# Mutating a nanobody against a Salmonella enterica cytoplasmic protein

The target was a cytoplasmic protein from Salmonella enterica.

Target sequence: MRDIVTFSADNAGPEPDGIKIRPCKYAVAQTGYLVSAAEFEFVPLWRFYCLHCDRPVKLVMAQGQEPAHFMHVDNDLSDIAGTCPFVLKA

Starting nanobody, numbered sequentially along the chain: QVQLVESGGGLVQAGGSLRLSCAASGRTSSILISGWFRQAPGKEREFVAVVSWNRDITDYAHSVKGRFTISRDNAKNTVYLQMNSLKPEDTAVYYCAVRSRIGGYGYKRYWGQGTQVTVSS

Predicted structure:
């Protein structure tokens, strides 16, 4: 696996700037605590941040075969592609 | 505001073990997340492991999962990295990092100076 979660590398879908966003199990909540995507039954009105690069992430609830996860949401991630394990160069 | 001192690095044969320690001092009551990163010569710094300070959540880079274990001792303000089954590819400077709350909003990541780990064949 190309990341530290059990998700497929291709769950993130293509991005227009040649960057792939991989899902992750954990994020930092706005309180500063590490949280698991799996502990939520619904999406709260909270802000979440990447535990590796501090950029904003969103909580995506489980759907079908895809478990709940966090994903990067910034418009431009080129400055961290290749250094954040969840923001890959295509 | 938070100072980090790594220790436990050194030279070890492939297949061996080392235990790294990272002692935090200063405003340690604000520490929320601790982790380890590493940087091999000519490469960018990469994530190794992370642990939450107040929860039982840990995470690891795929390349070390099953071989490395992160742990913490809150009473000593210390985080550990137990490295087993070491490979020459694990040779790097290992950096301790913490994420600490600052004031009533935001947080800052603090870094140690690093400790060298060299794994020989």
């Amino acid at each position: 696996m190309r990341d530290i979660v059990t998700f497929s590398a291709d769950n993130a879908g293509p991005e227009p700037d040649g960057i792939k966003i991989r899902p992750c199990k954990y994020a930092v909540a706005q309180t500063g605590y590490l949280v698991s995507a799996a502990e939520f039954e619904f999406v709260p009105l909270w802000r979440f941040y990447c535990l590796h690069c501090d950029r904003p992430v969103k909580l995506v609830m489980a759907q079908g075969q895809e478990p709940a996860h966090f994903m990067h949401v910034d418009n431009d991630l080129s400055d961290i592609a290749g250094t954040c394990p969840f923001v890959l160069k295509a | 505001q938070v100072q980090l001192v790594e220790s436990g690095g050194g030279l070890v044969q492939a297949g061996g073990s080392l235990r790294l320690s990272c002692a935090a001092s200063g405003r340690t009551s604000s520490i929320l997340i601790s982790g380890w990163f590493r940087q091999a010569p000519g490469k960018e710094r990469e994530f190794v492991a992370v642990v939450s300070w107040n929860r039982d959540i840990t995470d690891y880079a795929h390349s070390v999962k099953g071989r490395f274990t992160i742990s913490r001792d809150n009473a000593k303000n210390t985080v550990y990295l137990q490295m087993n089954s070491l490979k020459p590819e694990d040779t790097a400077v290992y950096y301790c990092a913490v994420r600490s709350r600052i004031g009533g909003y935001g947080y800052k990541r603090y870094w140690g100076q690093g400790t060298q780990v060299t794994v020989s064949s």

All structures and binding effects here were computed, and would need experiments to confirm them.

Candidate 1. There was reason to expect that Arg109→Lys, in the binder's CDR3, made binding neither stronger nor weaker. The starting nanobody could not be placed reliably on the target, whereas this variant's Lys109 formed a modelled salt bridge with target Asp54. Keeping the positive charge brought no clear advantage, and the starting design remained the parent sequence.

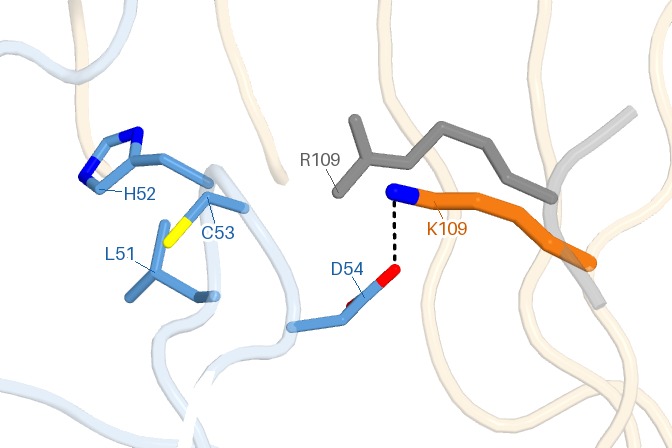
Arg109→Lys near target Leu51, His52 and Asp54, with the old side chain gray, the new one orange and target residues blue. Throughout, dashed lines are the polar contacts of just the one model drawn; the discussion ignores those that don't recur across predictions.

Candidate 2. Introducing Ile33→Val in CDR1, Arg55→Thr in CDR2 and Arg101→Glu in CDR3 lowered the binder's predicted affinity. These mutations shortened a hydrophobic side chain, removed a positive charge and reversed another. Neither parent nor variant had a dependable pose, so contacts could not explain the loss.

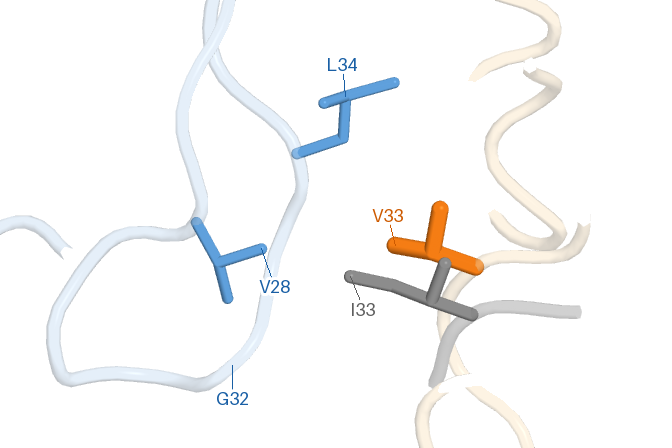
Ile33→Val beside target Val28, Gly32 and Leu34.

Candidate 3. What the CDR3 mutations Arg101→Thr and Arg109→Tyr did to predicted binding, relative to the parent sequence, was reduce it. Both replaced a positive side chain with a neutral one, but the complex remained too uncertain to show whether charge was the cause.

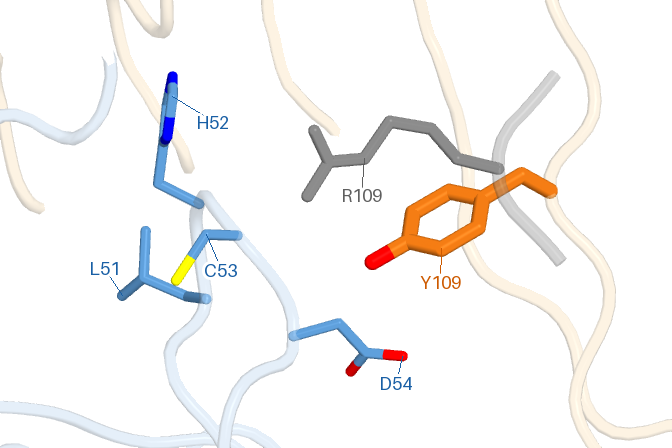
Arg109→Tyr beside target Leu51, His52 and Asp54.

Candidate 4. With Arg55→His and Asp59→Phe in CDR2, the binder's modelled engagement of the target waned. Charged side chains gave way to rings, and no trustworthy pose emerged to explain the result.

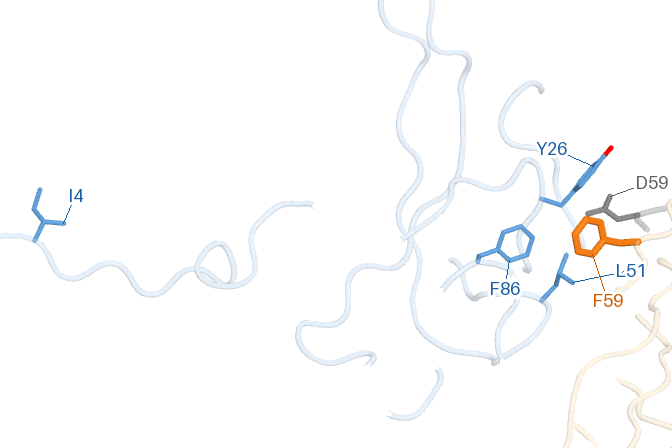
Asp59→Phe with target Tyr26, Leu51 and Phe86.

Candidate 5. Binding under Tyr107→Glu and Arg109→Leu, both in CDR3, was predicted to be impaired. The loop lost an aromatic ring and became more negative. That might have been unfavorable near target Asp54, although the binder's placement was unresolved. The starting design was still the parent sequence.

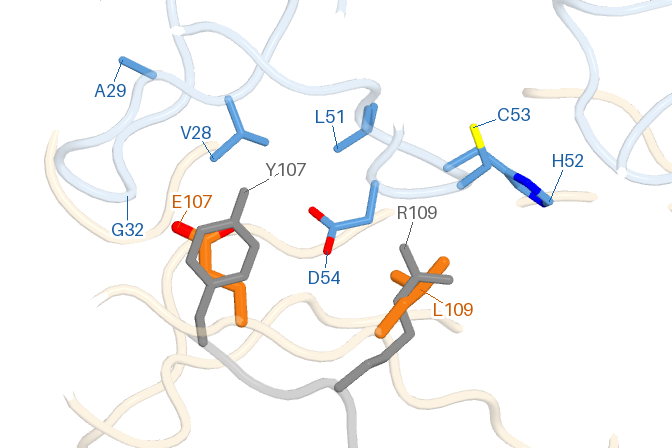
Tyr107→Glu and Arg109→Leu with target Val28, Gly32, His52 and Asp54.

Candidate 6. There was reason to expect that Leu32→Ser, in CDR1, made binding stronger. The binder now adopted a well-defined pose, with its Ser32 hydrogen-bonded to the backbone of target Gly32 and resting against target Tyr33. A small hydroxyl side chain probably suited this exposed backbone better than leucine, whose side chain cannot form hydrogen bonds. This candidate became the parent sequence.

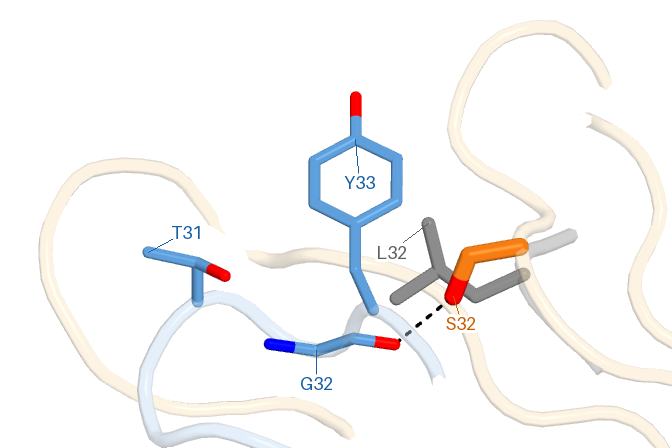
Leu32→Ser beside target Thr31, Gly32 and Tyr33.

Candidate 7. Introducing Ile33→Phe into CDR1 sharply lowered the computed affinity. Binder Ile33 had nestled against target Val28, Leu34 and Leu51, a hydrophobic patch, and the variant lost its defined pose. Phenylalanine is also hydrophobic, so the difficulty may have been fitting its larger ring among the surrounding side chains of this parent.

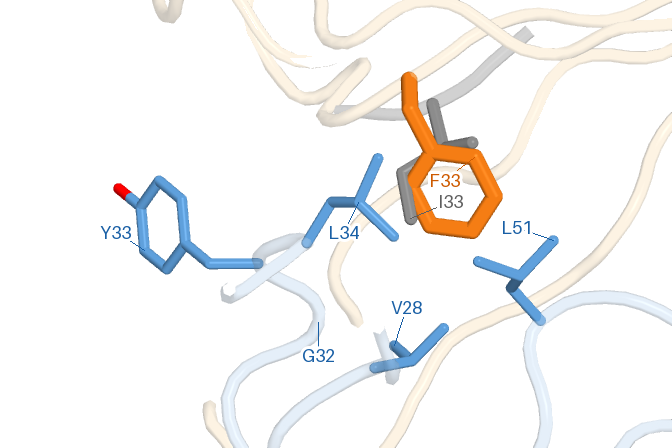
Ile33→Phe with target Val28, Leu34 and Leu51.

Candidate 8. What Tyr107→Trp and Arg109→Lys in CDR3 did to predicted binding was improve it. Binder Trp107 kept tyrosine's contacts with target Val28, Gly32 and Tyr49 and reached target Gln30, while giving up the packing and hydrogen bond with target Asp54. Binder Lys109 retained arginine's salt bridge to that aspartate. The broader indole ring was a plausible source of the gain, since the lysine alone had been neutral, though in a different background. Both mutations were carried forward.

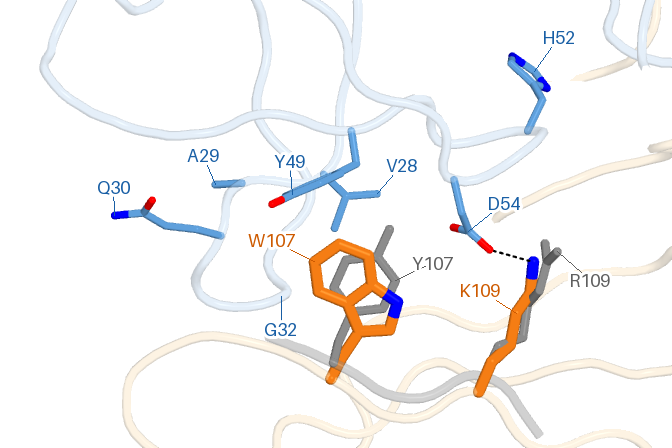
Tyr107→Trp and Arg109→Lys with target Val28, Gln30, Tyr49 and Asp54.

Candidate 9. With Ser32→Leu in CDR1 and Asn54→Asp and Arg55→Gly in CDR2, modelled engagement of the target waned severely. In the parent, binder Ser32 had bonded to the backbone of target Gly32, binder Asn54 had touched target Tyr33, and binder Arg55 had formed a salt bridge with target Glu39. The variant had no reliable pose. Removing both the hydroxyl and the positive charge was a likely cause, but the effects could not be separated.

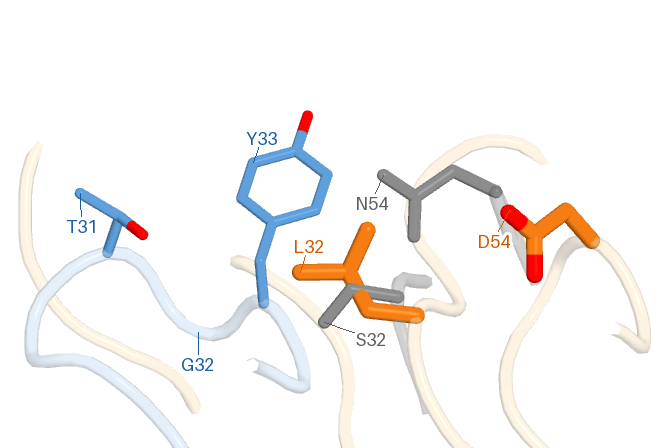
Ser32→Leu and Asn54→Asp near target Thr31, Gly32 and Tyr33.

Candidate 10. Binding under the CDR3 mutations Tyr105→Arg, Gly106→Ser and Lys109→Tyr was predicted to be greatly impaired. Binder Tyr105 had lain against target Gln30 and Thr31, binder Gly106 had made a backbone-to-backbone hydrogen bond with that glutamine, and binder Lys109 had paired with target Asp54. The pose became uncertain, perhaps because the salt bridge was removed while the loop also lost glycine's conformational freedom.

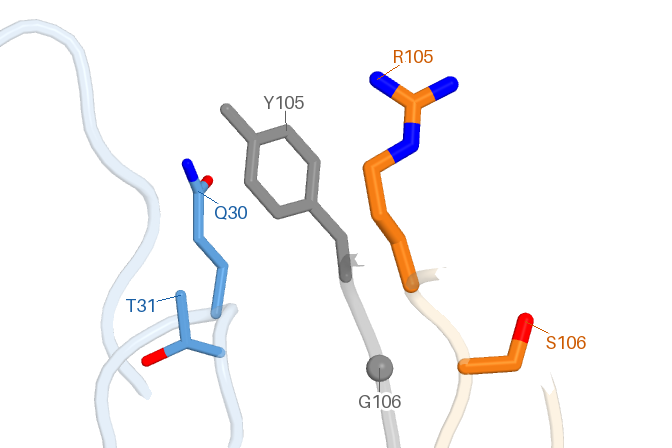
Tyr105→Arg and Gly106→Ser near target Gln30 and Thr31, with the variant laid onto the parent's pose.

Candidate 11. There was reason to expect that Arg101→Ile, in CDR3, made binding weaker. Isoleucine still touched target Gly32 and Tyr33 but could not keep arginine's hydrogen bond to the tyrosine. Elsewhere, binder Phe47 and Asp59 lost their packing against target Leu51 and Tyr26, respectively, while binder Glu46 met target Thr83. The cost may have come from these wider adjustments more than from the missing bond.

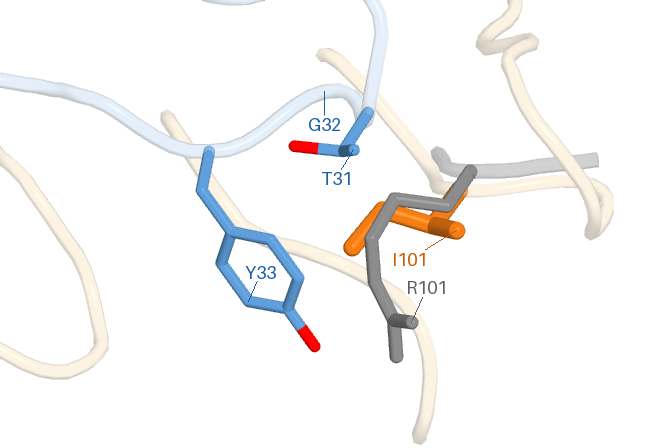
Arg101→Ile beside target Thr31, Gly32 and Tyr33.

Candidate 12. Introducing Ser32→Thr in CDR1 with Val50→Met and Asn54→Met in CDR2 lowered the predicted affinity. Local contacts survived: binder Thr32 bonded to the backbone of target Gly32, and binder Met50 and Met54 touched target Leu51 and Tyr33, respectively. However, binder Phe47, Asp59 and Arg101 lost their respective packing against target Leu51, Tyr26 and Gly32, suggesting that the added bulk disturbed the surrounding fit.

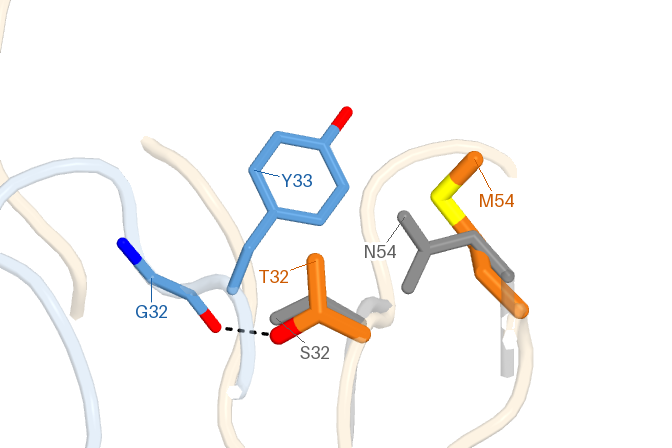
Ser32→Thr and Asn54→Met with target Gly32 and Tyr33.

Candidate 13. What Asn54→Gly and Thr58→Ala in CDR2, together with Tyr105→Met in CDR3, did to computed binding was reduce it. Binder Gly54 lost asparagine's contact with target Tyr33, and binder Met105 reached target Gln30 but no longer Thr31. Binder position 58 only grazed target Tyr26 with either side chain. Thinner packing was a reasonable explanation, though no single mutation could be blamed.

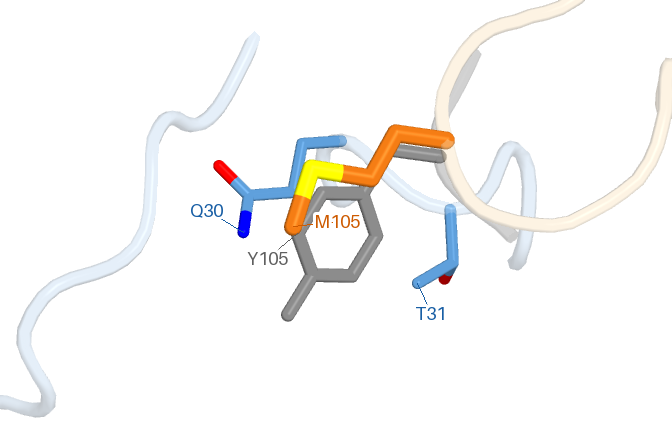
Tyr105→Met near target Gln30 and Thr31, with the parent laid onto the variant's pose.

Candidate 14. With Ile33→Phe in CDR1, Asp59→Gly in CDR2 and Arg99→Asn in CDR3, modelled engagement of the target intensified greatly. The binder shifted, and its Phe33 touched target Val28, Leu34 and Leu51, the last of which this parent's isoleucine had missed. Binder Arg99 had contacted target Val28 and Leu51 and paired with target Asp54, whereas Asn99 hydrogen-bonded to the backbone of target Gly32. Binder Gly59 gave up aspartate's hydrogen bond to target His52 and most of its contact with target Tyr26. Framework Phe37 gained target Leu51, His52 and Pro85, while binder Phe47 left target His52 and binder Tyr105 left target Gln30 and Thr31. Since Ile33→Phe alone had fared badly in candidate 7, the smaller residues may have made room for the ring. All three mutations entered the parent sequence.

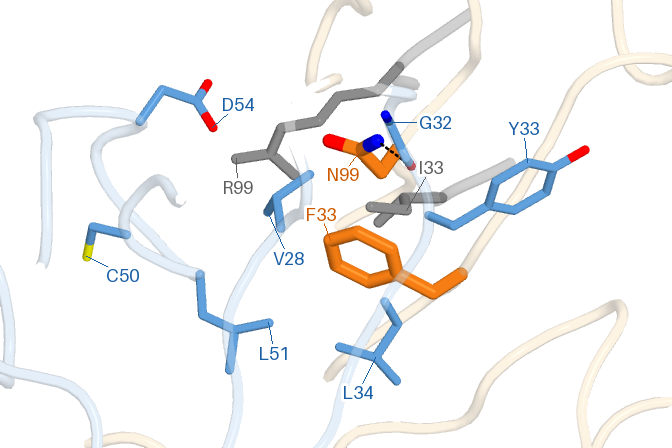
Ile33→Phe and Arg99→Asn with target Val28, Gly32, Leu34, Leu51 and Asp54.

Candidate 15. Binding under Val50→Phe, in CDR2, was predicted to be severely impaired. Valine had touched target Tyr26 and Leu34, whereas phenylalanine touched target Tyr26 and Leu51 in a shifted pose. Binder Phe37 lost target Leu51 and Pro85, and binder Ser32 lost target Tyr33. New packing by binder Phe47 and Tyr105 apparently did not compensate, suggesting that the ring was too large for this site.

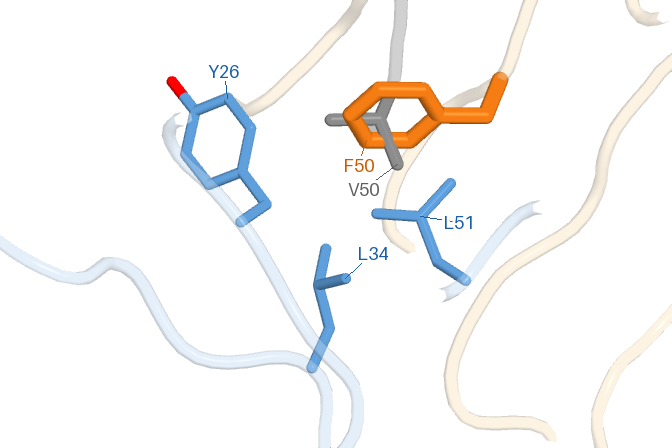
Val50→Phe with target Tyr26, Leu34 and Leu51.

Candidate 16. There was reason to expect that Lys109→Pro, in CDR3, made binding much weaker. Lysine had formed a salt bridge with target Asp54, bonded to the backbone of target Leu51 and leaned on target His52. The variant could not be placed reliably. Proline lacks lysine's charge and reach, and its constrained backbone may also have distorted the loop.

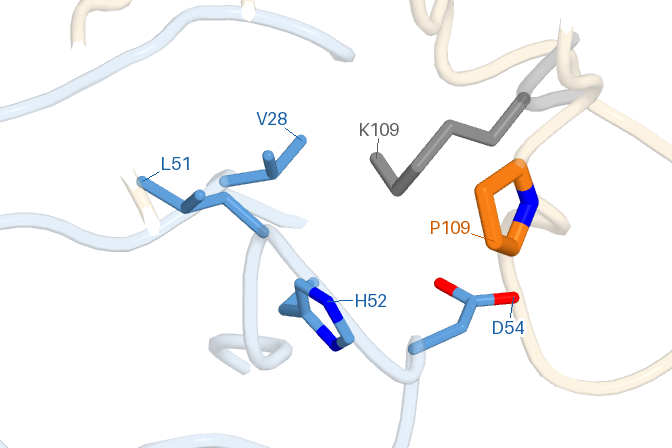
Lys109→Pro near target Leu51, His52 and Asp54.

Candidate 17. Introducing Phe33→Ser in CDR1 and Asn54→Val in CDR2 lowered the expected affinity. Binder Ser33 kept only Leu34 of the target's hydrophobic patch, while binder Val54 still touched target Tyr33. Binder Asn99 and Trp107 lost hydrogen bonds to target Gly32 and Asp54, respectively, although binder Tyr105 regained target Gln30 and Thr31. Uncovering the patch probably contributed, but neither mutation was tested alone.

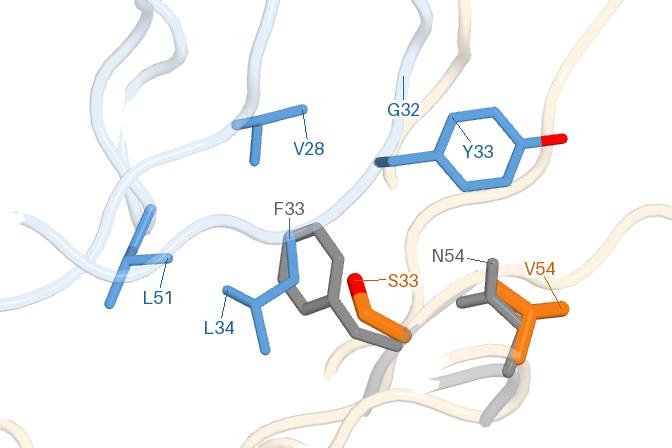
Phe33→Ser and Asn54→Val with target Val28, Tyr33, Leu34 and Leu51.

Candidate 18. What Arg101→Thr in CDR3 did to predicted binding was essentially nothing. Threonine kept contact with target Gly32 but lost the packing against target Tyr33 and the hydrogen bonds to that tyrosine and the backbone of target Thr31. Those interactions therefore seemed dispensable in this background. The parent sequence kept its arginine.

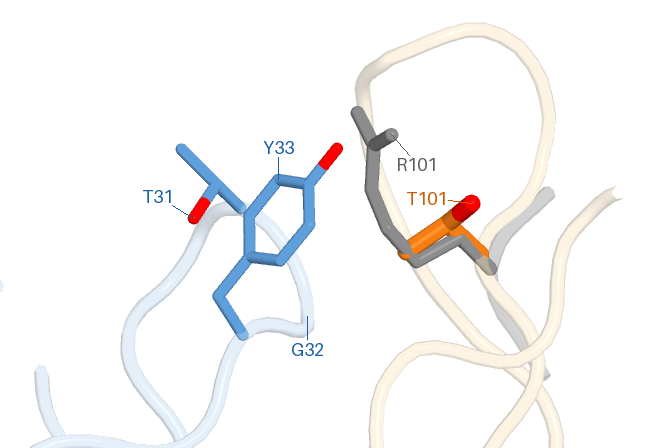
Arg101→Thr beside target Thr31, Gly32 and Tyr33.

Candidate 19. With Phe33→Arg in CDR1, computed engagement of the target waned drastically. Phenylalanine had covered target Val28, Leu34 and Leu51, and the variant had no dependable pose. Burying a charge against these nonpolar side chains would probably have been costly, since they cannot replace its interactions with water.

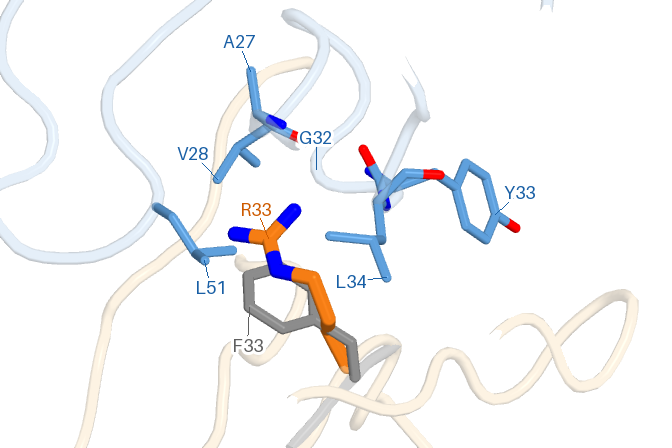
Phe33→Arg near target Val28, Leu34 and Leu51, with the variant laid onto the parent's pose.

The best design overall was candidate 14, which carried Leu32→Ser, Ile33→Phe, Asp59→Gly, Arg99→Asn, Tyr107→Trp and Arg109→Lys. It was predicted to bind far better than the starting nanobody, with a confidently modelled interface.

Final sequence: QVQLVESGGGLVQAGGSLRLSCAASGRTSSISFSGWFRQAPGKEREFVAVVSWNRDITGYAHSVKGRFTISRDNAKNTVYLQMNSLKPEDTAVYYCAVNSRIGGYGWKKYWGQGTQVTVSS

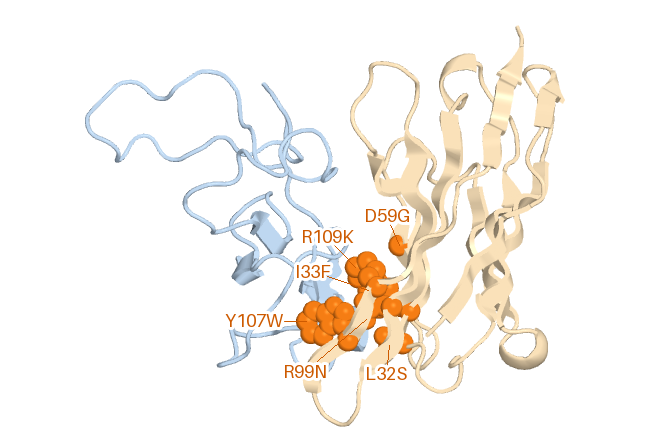
The whole final complex, with the target pale blue, the binder pale orange and side chains that differ from the start as orange spheres.

The predictions favored a binder that covered target Val28, Leu34 and Leu51 with a hydrophobic side chain at position 33. Phenylalanine served best there when accompanied by binder Gly59 and Asn99. They also favored a compact valine at binder position 50 and a broad aromatic ring at 107, against target Val28, Gln30 and Tyr49. Framework Phe37 and Phe47 extended the packing around target Leu51.

The favored polar contacts came from binder Ser32 and Asn99, both hydrogen-bonded to the backbone of target Gly32, and from positive side chains at binder positions 109 and 55, facing target Asp54 and Glu39, respectively. Binder Arg55 was never mutated alone, so its contribution was less certain, while position 101 tolerated threonine in the final background.

On the binder, the predictions argued against leucine at 32, a charged or small polar residue at 33, a bulky one at 50 and proline at 109. They also favored judging nearby residues together, since the same phenylalanine at 33 featured in both a large predicted loss and a large predicted gain.